Side-chain changes in an antibody Fv against an actinomycete P-domain protein

The binder covers a patch of strands and loops on a proprotein convertase P-domain-containing protein from Actinomycetes, where tryptophans and tyrosines lie among charged side chains. All structures and binding effects described here are computed predictions; none is measured.

Target sequence: PDPDPEPPAGDYVNTDNVNIPDYGGWVASDINVTGRSGNGPAALKVAVDIKHTFRGDLTVVLEAPDGTDFVLKNWSYYDSAANVVETYTVDASRVAANGTWQLWVRDSYPNDTGYIDSFGLTF

Starting Fv: VH: QVQLVQSGAEVKKPGSSVKVSCKASGYTTDTDEVHWVRQAPGQGLEWMGWIPGDMKFKQYNEKFKGRVTITADKSTSTAYMELSSLRSEDTAVYYCAREKFSVFYWGQGTTVTVSS VL: DIQMTQSPSSLSASVGDRVTITCKASQNINHPDAWYQQKPGKAPKSLISSGSSLSSGVPSRFSGSGSGTDFTLTISSLQPEDFATYFCQQNWQPPSTFGQGTKVEIK

Structure prediction before any mutation:
């Protein structure tokens, strides 16, 4: 029997694939958060699933609705592992919860490819 | 909030070099992604190259065949573009632009005139 | 290199008109392009990012749409300050390239 795929984690998820250009520009996966009041939590959980042949090439940034950036992962010469499958914690207590949150990803090296598989937020 | 201020206009002879500076103010991020773009009179925009904030991975438009050198000084928040072996067709307005998520935020431009 | 072809190269319009400018990429780009406004003697100004997101301070009469190879900038009700030249840009693959521009003139 074929196991069910693991569901995306979070209160809000985007499971649409977004291709990451090889040494090209930034791409984003979006989540539009509605129905909340006030600011985000001090421990906002950010679930990331990026398929990529060399994850060290990637810079991964969460952008809040007001334009505040949270760098989740910077690129690294030394990190040759595939894929970014991580849950990050950011302090969102100073930013409004409602609005469009964007997971921005850029591949800064040639000869590796990938895509954003899913992105989720838990408030 | 980031403003880019470029050095002043230059008049140069063919065969010489020009170095244009671009100073950022209000700049507080560790992702200093600066591009250089030029615009010849009456023409469109032409991308010249890019330097990421850590200065390790420069990309140049191959049209310029090594005539362009892009550098940055993080301590002064200043980027530089040097174009060597100037020709009359290099007469243009040269812009620096900060990239944020694939969108450019431009300096005021520096007019470079190449004439004998 | 990815070429960006804008149309029209120029247009004349009256205040209040709906204006549509298109940009075609020579190959699919996964990320929608950006749009800029440029007035004579001035640097370009960002209008639209990621194909549809308005830049800070840009009026809501500007909108962007499209995917793949075909992208559109729309001005829903043209205002006097909108007479300018407009450029699309791809920054999907180096070298970054721009459309040749569309000049919007008052009729």
């Amino acid at each position: 029997p074929d196991p069910d795929p693991e569901p995306p984690a979070g209160d809000y998820v985007n499971t649409d694939n977004v291709n990451i250009p090889d040494y090209g520009g930034w791409v984003a996966s979006d989540i539009n958060v509605t129905g909340r009041s006030g600011n985000g939590p001090a421990a906002l959980k950010v679930a990331v699933d990026i398929k990529h042949t060399f994850r060290g090439d990637l810079t991964v940034v969460l952008e809040a609705p007001d334009g505040t950036d949270f760098v989740l992962k910077n690129w690294s010469y030394y990190d040759s592992a595939a894929n970014v499958v991580e849950t990050y914690t950011v302090d969102a207590s100073r930013v409004a919860a409602n609005g469009t949150w964007q997971l921005w990803v850029r591949d800064s090296y040639p000869n590796d490819t990938g895509y954003i598989d899913s992105f989720g937020l838990t408030f | 909030q980031v403003q880019l201020v470029q050095s002043g206009a230059e008049v140069k002879k063919p065969g010489s070099s020009v170095k244009v500076s671009c100073k950022a103010s209000g700049y507080t991020t560790d992702t200093d992604e600066v591009h250089w773009v030029r615009q010849a009179p009456g023409q469109g925009l032409e991308w010249m190259g890019w330097i990421p904030g850590d200065m390790k991975f420069k990309q140049y438009n191959e049209k310029f065949k090594g005539r362009v050198t892009i550098t940055a000084d993080k301590s002064t928040s200043t980027a530089y573009m040097e174009l060597s072996s100037l020709r009359s067709e290099d007469t243009a307005v040269y812009y620096c632009a900060r990239e944020k998520f694939s969108v450019f935020y431009w300096g005021q431009g520096t007019t470079v005139t190449v004439s004998s | 290199d990815i070429q960006m072809t804008q149309s029209p190269s120029s247009l004349s319009a009256s205040v209040g008109d709906r204006v549509t400018i298109t940009c075609k990429a020579s190959q699919n780009i996964n990320h929608p392009d950006a749009w800029y406004q440029q007035k004579p003697g001035k640097a370009p100004k960002s209008l639209i990012s990621s194909g549809s997101s308005l830049s800070s301070g840009v009026p809501s009469r500007f909108s962007g749409s499209g995917s793949g190879t075909d992208f559109t900038l729309t001005i829903s009700s043209l205002q006097p300050e909108d007479f300018a030249t407009y450029f699309c840009q791809q920054n999907w693959q180096p070298p970054s390239t721009f459309g040749q521009g569309t000049k919007v003139e008052i009729k």

HC and LC mark the binder's heavy and light chains, each numbered sequentially instead of by an antibody convention. Residues without either mark belong to the target. Each mutant is made from, and compared with, the incumbent, the highest-ranking design at that point.

1. HC Phe57Leu changes a CDR-H2 ring that rests against Trp75, Tyr77 and Tyr109. The mutant ranks worse, and the starting design remains the incumbent. The model cannot place this mutant reliably, so its contacts are unknown. Leucine is smaller and lacks a flat face, and probably fits these aromatic neighbours less well.

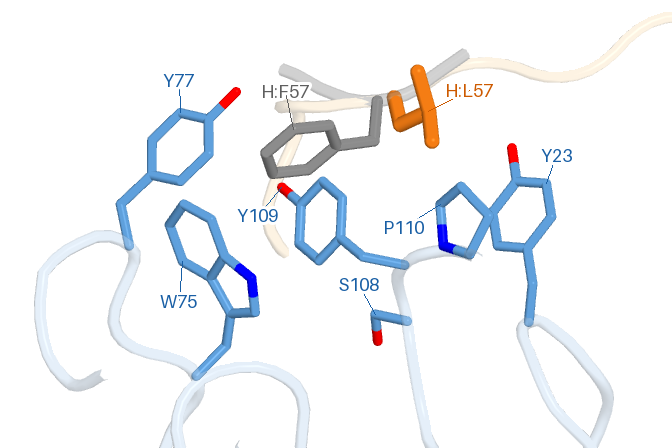
HC Phe57Leu is shown near target Trp75, Tyr77 and Tyr109, with the old side chain gray, the new one orange and target residues blue. The close-ups each come from a single predicted structure, whose polar contacts are dashed; the text counts only contacts that most of the models share.

2. LC Trp92Tyr alters a CDR-L3 residue that lies against Pro21 and Val27 and forms a backbone-to-backbone hydrogen bond with Gly25. The change is predicted to be beneficial and is carried forward. Tyrosine keeps the same contacts, so they do not explain the gain. Its smaller, hydroxyl-tipped ring may suit the site better.

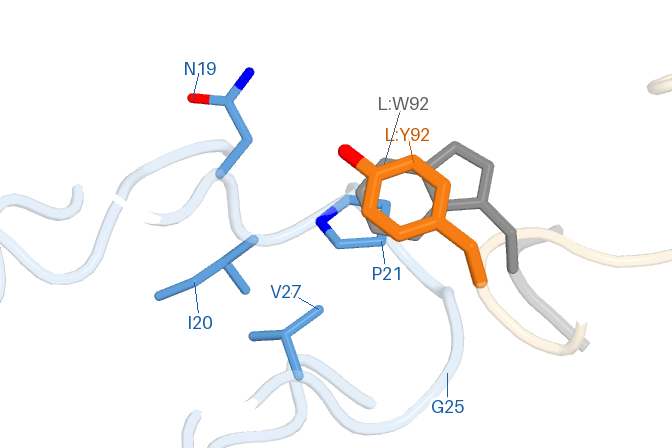
LC Trp92Tyr is shown with target Asn19, Pro21, Gly25 and Val27.

3. HC Thr31Val replaces a hydroxyl with a methyl group in CDR-H1, where threonine only grazes Val61 and Asp69. The modelled interface improves, and this mutant becomes the incumbent. Valine has no consistent contact with the target, but HC Lys100 gains a salt bridge to Glu63. The benefit may be indirect, arising from how the loops settle.

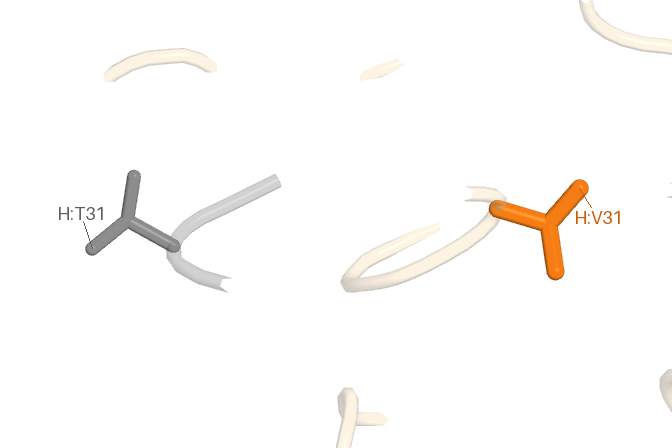
HC Thr31Val is shown with the old binder overlaid on the new pose and no target residue near enough to draw.

4. HC Phe101Leu + HC Ser102Arg changes adjacent CDR-H3 residues. The phenylalanine sits against Trp26, Val61, Glu63, Asp69 and Trp104, while the serine brushes Trp26 and Trp104. The pair is predicted to be neutral and is not retained. Leucine reaches only Trp26, whereas arginine lies against both tryptophans and forms salt bridges with Glu63 and Asp69. HC Lys100 loses its bridge to Glu63, and LC His31 and LC Ser53 gain contacts. Gains and losses may cancel, but neither change is tested alone.

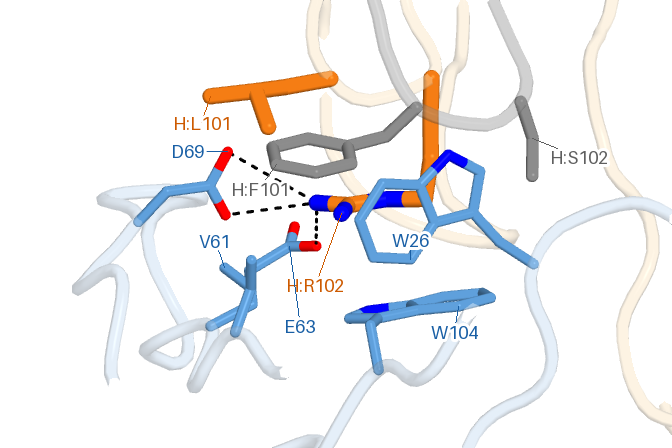
HC Phe101Leu + HC Ser102Arg is shown with target Trp26, Val61, Glu63, Asp69 and Trp104, the old binder overlaid on the new pose.

5. LC Tyr92Phe removes the hydroxyl from the ring that contacts Pro21 and Val27. This mutant is predicted to bind worse, so tyrosine stays. The ring contacts and the backbone bond to Gly25 persist. Elsewhere, LC His31 loses contact with Ala28 and HC Ser102 gains a hydrogen bond to the Trp26 backbone. The hydroxyl appears useful, perhaps by facing solvent, although the contacts reveal no partner for it.

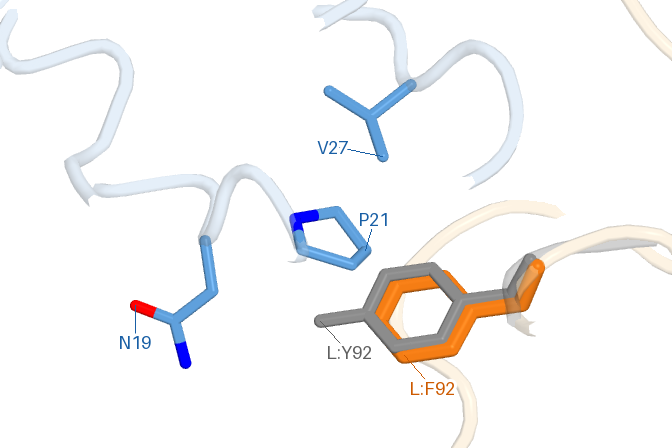
LC Tyr92Phe is shown with target Asn19, Pro21 and Val27.

6. HC Ser102Asn lengthens a side chain that only skims Trp26 and Trp104. The mutant ranks better and takes over as incumbent. Asparagine lies against Trp26 and hydrogen-bonds to its backbone. The longer neutral amide probably makes this bond more readily than serine, which forms it in only some models.

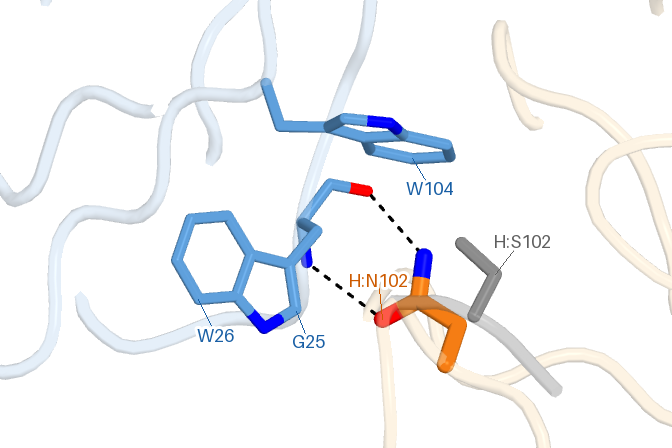
HC Ser102Asn is shown with target Gly25, Trp26 and Trp104.

7. HC Asp54Gln + LC Ser50Leu combines a change in CDR-H2, where aspartate contacts Trp75, with one in CDR-L2, where serine lightly touches Gln102 and Trp104. The modelled interface deteriorates, and both are discarded. Glutamine hydrogen-bonds to Thr59 in place of the Trp75 contact, and leucine meets Trp104, but HC Lys100 loses its hydrogen bond to the Gly67 backbone. The new contacts may not repay those losses; which change is responsible is unresolved.

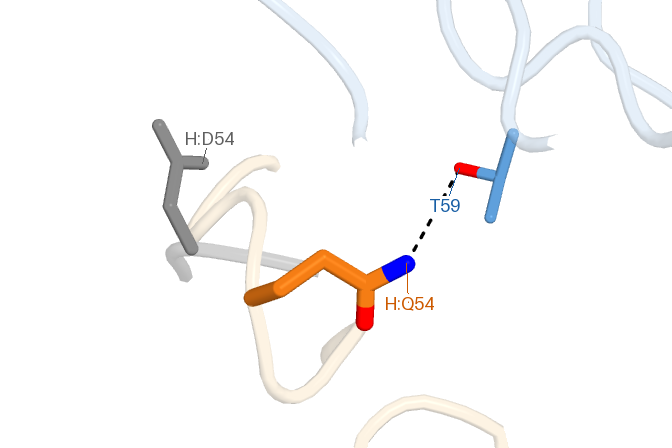
HC Asp54Gln is shown with target Thr59, the old binder overlaid on the new pose.

8. LC Tyr92Ser removes the ring beside Pro21 and Val27, at the position whose backbone bonds to Gly25. By the model, this mutant is less likely to bind, and it is dropped. Serine merely grazes Tyr23 and Gly24, and the Fv moves on the target. HC Phe57 and HC Lys58 lose their hold on Tyr23, while HC Val31 meets Val61 and HC Asn102 meets Gly25. A ring at this position probably helps to fix the orientation of the whole binder.

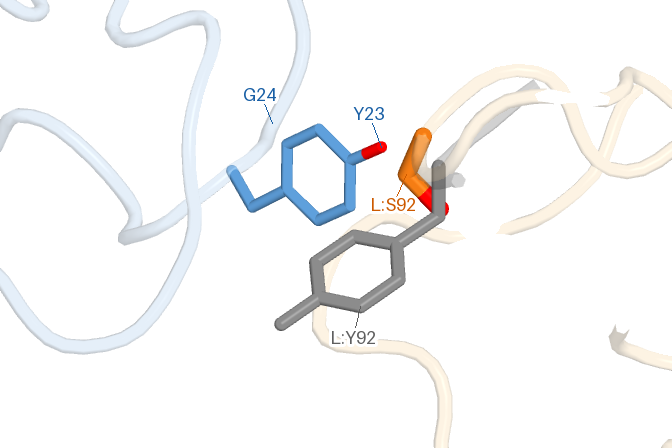
LC Tyr92Ser is shown with target Tyr23 and Gly24, the old binder overlaid on the new pose.

9. HC Phe101Ile puts a branched aliphatic side chain in place of the ring that spans Trp26, Val61, Glu63, Asp69 and Trp104. The change is predicted to be deleterious, and the incumbent stands. Isoleucine retains only the tryptophans. The HC Lys100 bond to Gly67 also disappears, although HC Asp54 gains contacts with Tyr109 and LC Asn30 with Ala28. Like leucine, isoleucine seems too small to cover this broad site.

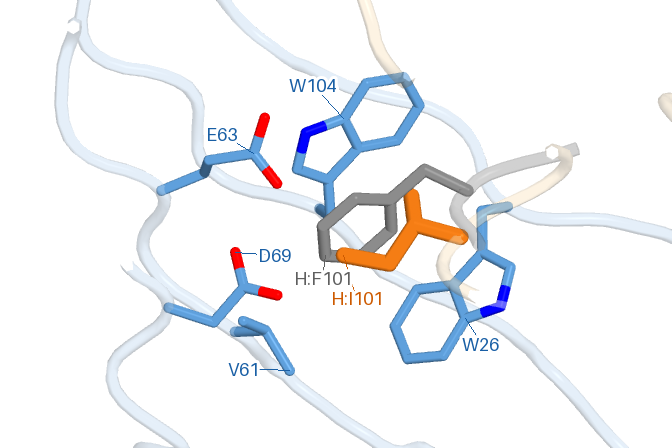
HC Phe101Ile is shown with target Trp26, Val61, Glu63, Asp69 and Trp104.

10. HC Asn102Asp turns the amide that contacts Trp26 and bonds to its backbone into a carboxylate of similar shape. The mutant ranks far worse and is rejected. No dependable binding arrangement emerges, so the reason rests on chemistry. Aspartate cannot donate a hydrogen bond as asparagine can, and it brings negative charge near Glu63 and Asp69.

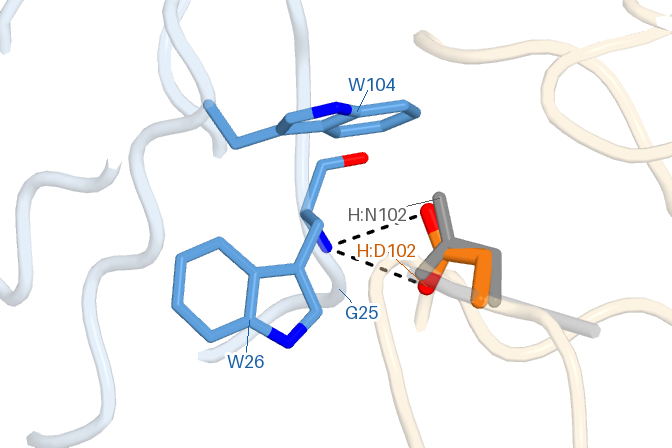
HC Asn102Asp is shown with target Gly25, Trp26 and Trp104.

11. HC Gln59Asn shortens a CDR-H2 side chain that lies against Tyr23 and hydrogen-bonds to its backbone. The ranking is essentially unchanged, and glutamine is kept. Asparagine still touches Tyr23 but lacks the hydrogen bond, and HC Lys100 loses its bond to Gly67. Neither bond appears essential in this setting.

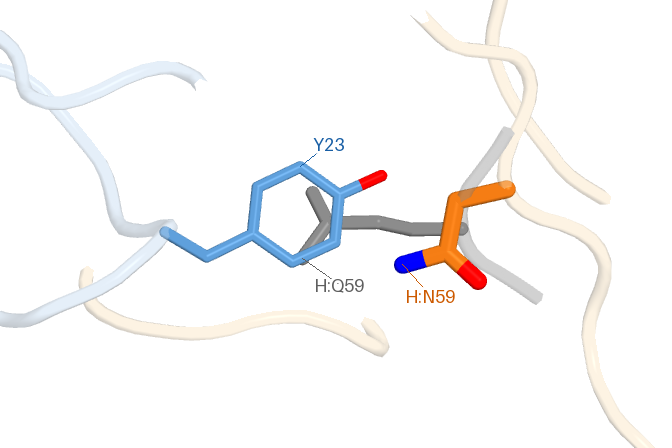
HC Gln59Asn is shown with target Tyr23.

12. HC Lys56Asp + LC Pro94Ser reverses a CDR-H2 charge that has no stable target contact in the incumbent, and replaces a CDR-L3 proline that brushes Tyr23 and Gly24. The mutant is predicted to bind better, and both changes are carried forward. HC Asp56 also lacks a lasting contact. LC Ser94 rests against Tyr23 and bonds to it backbone to backbone, and LC Asn91 gains a similar bond to Gly25. Meanwhile, HC Phe57, HC Lys58 and HC Gln59 lose their hydrogen bonds to Tyr23. Serine has the backbone NH that proline lacks, which may let CDR-L3 pair with this target loop, but the gain cannot be assigned to either change alone.

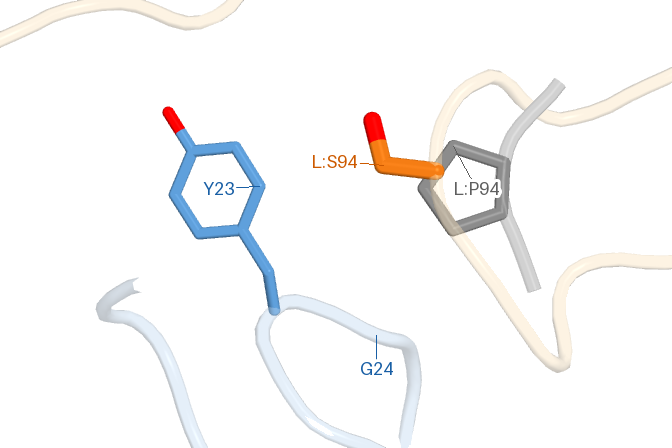
LC Pro94Ser is shown with target Tyr23 and Gly24.

13. HC Glu33Gln neutralizes the CDR-H1 residue that forms a salt bridge with Arg106. The predicted effect is neutral, leaving the incumbent in place. Glutamine makes no persistent target contact, and HC Phe57 picks up Pro110. The bridge seems to contribute little overall, perhaps because pairing the charges only just offsets the cost of removing their water.

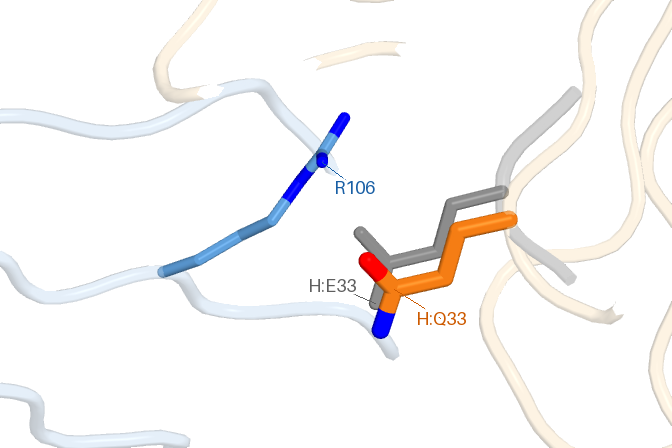
HC Glu33Gln is shown with target Arg106.

14. HC Asp54Arg reverses the charge of a residue that now only grazes Trp75. The mutant ranks about level with the incumbent and is not adopted. Arginine forms a salt bridge with Asp57 and lies against Trp75 and Tyr109, while HC Phe57 reaches Pro110. These added contacts bring no evident advantage, possibly because ordering a long, flexible side chain is costly.

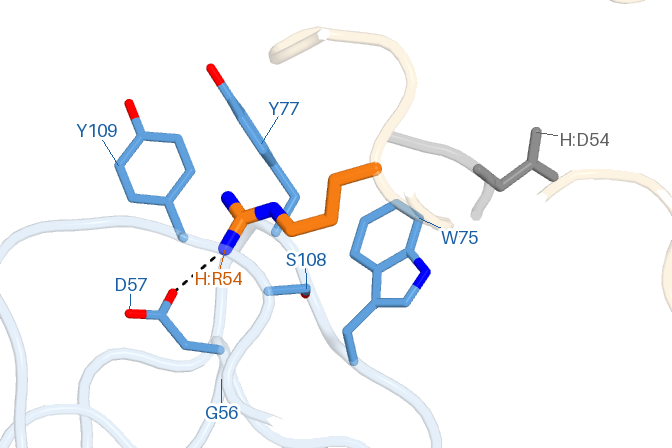
HC Asp54Arg is shown with target Asp57, Trp75 and Tyr109, the old binder overlaid on the new pose.

15. HC Pro52Glu + LC Gln93Thr changes a CDR-H2 proline in marginal contact with Arg106 and a CDR-L3 glutamine that skims Asp22, Tyr23 and Gly24. The pair is predicted to be deleterious and is set aside. Glutamate finds no regular partner, despite the nearby arginine, and threonine only brushes Pro21 and Gly24. The contacts explain little. Either change could disturb the shape of its loop.

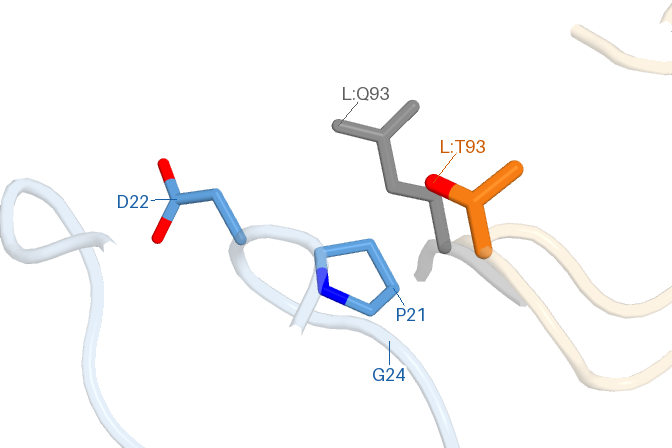
LC Gln93Thr is shown with target Pro21, Asp22 and Gly24.

16. HC Glu33Asp shortens the acid paired with Arg106. Predicted binding stays about the same, and glutamate is retained. Aspartate preserves the salt bridge. Together with the glutamine result, this suggests that the position tolerates both a shorter side chain and loss of charge.

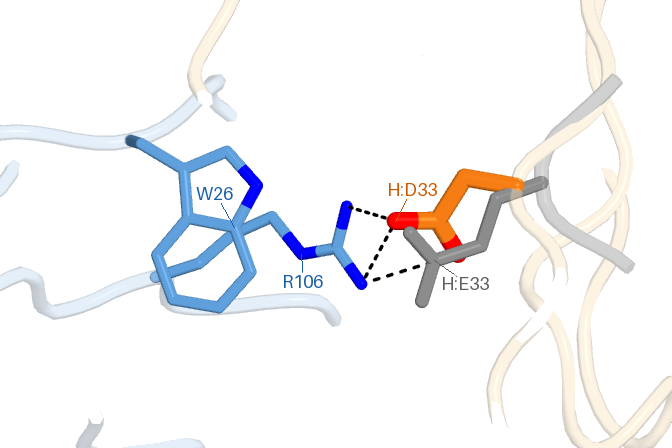
HC Glu33Asp is shown with target Trp26 and Arg106.

17. HC Asn102Asp is tested again, now with HC Asp56 and LC Ser94 present; the asparagine still touches Trp26 and bonds to its backbone. The modelled interface deteriorates sharply, and asparagine stays. Aspartate holds no consistent contact with the target. A large penalty in both backgrounds supports the inference that this site disfavors an acid that cannot donate a hydrogen bond.

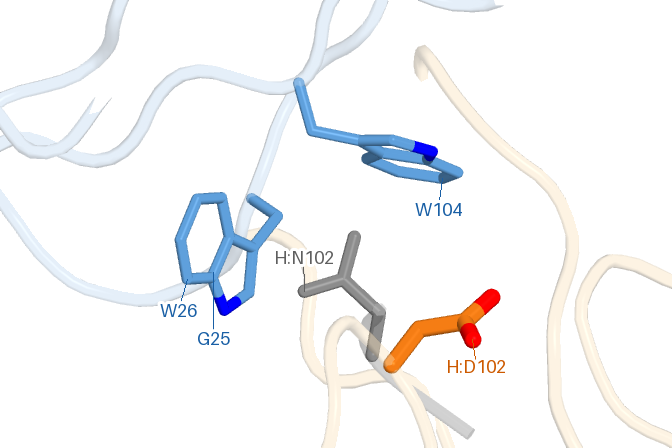
HC Asn102Asp is shown with target Gly25, Trp26 and Trp104.

The best design overall is mutant 12, which carries HC Thr31Val + HC Lys56Asp + HC Ser102Asn + LC Trp92Tyr + LC Pro94Ser. It ranks far better than the start, although its predicted interface is only moderately confident.

Final Fv: VH: QVQLVQSGAEVKKPGSSVKVSCKASGYTTDVDEVHWVRQAPGQGLEWMGWIPGDMDFKQYNEKFKGRVTITADKSTSTAYMELSSLRSEDTAVYYCAREKFNVFYWGQGTTVTVSS VL: DIQMTQSPSSLSASVGDRVTITCKASQNINHPDAWYQQKPGKAPKSLISSGSSLSSGVPSRFSGSGSGTDFTLTISSLQPEDFATYFCQQNYQSPSTFGQGTKVEIK

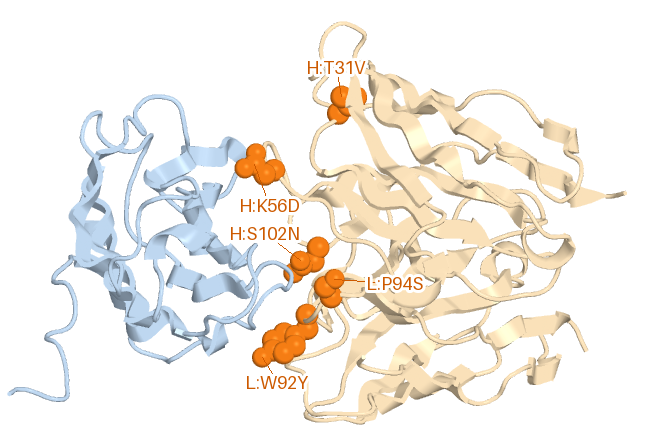
The final complex is shown with the target pale blue, the binder pale orange and side chains that differ from the start as orange spheres.

The predictions favor aromatic rings at three positions: HC Phe101 across Trp26, Val61 and Trp104, HC Phe57 beside Tyr109, and LC Tyr92 against Pro21 and Val27, where tyrosine outranks tryptophan, phenylalanine and serine. They also favor hydrogen bonds to the target's Tyr23–Trp26 backbone, supplied by a neutral amide at HC 102 and by the backbone of LC Asn91, LC Tyr92 and LC Ser94. Serine at LC 94 is supported only together with HC Asp56, and valine at HC 31 seems to help indirectly.

HC Lys100 complements the acidic patch at Glu63, whereas the charge pairs tested at HC 33 and HC 54 make little predicted difference. The models disfavor replacing the interface rings with smaller, non-aromatic side chains and, most strongly, placing aspartate at HC 102.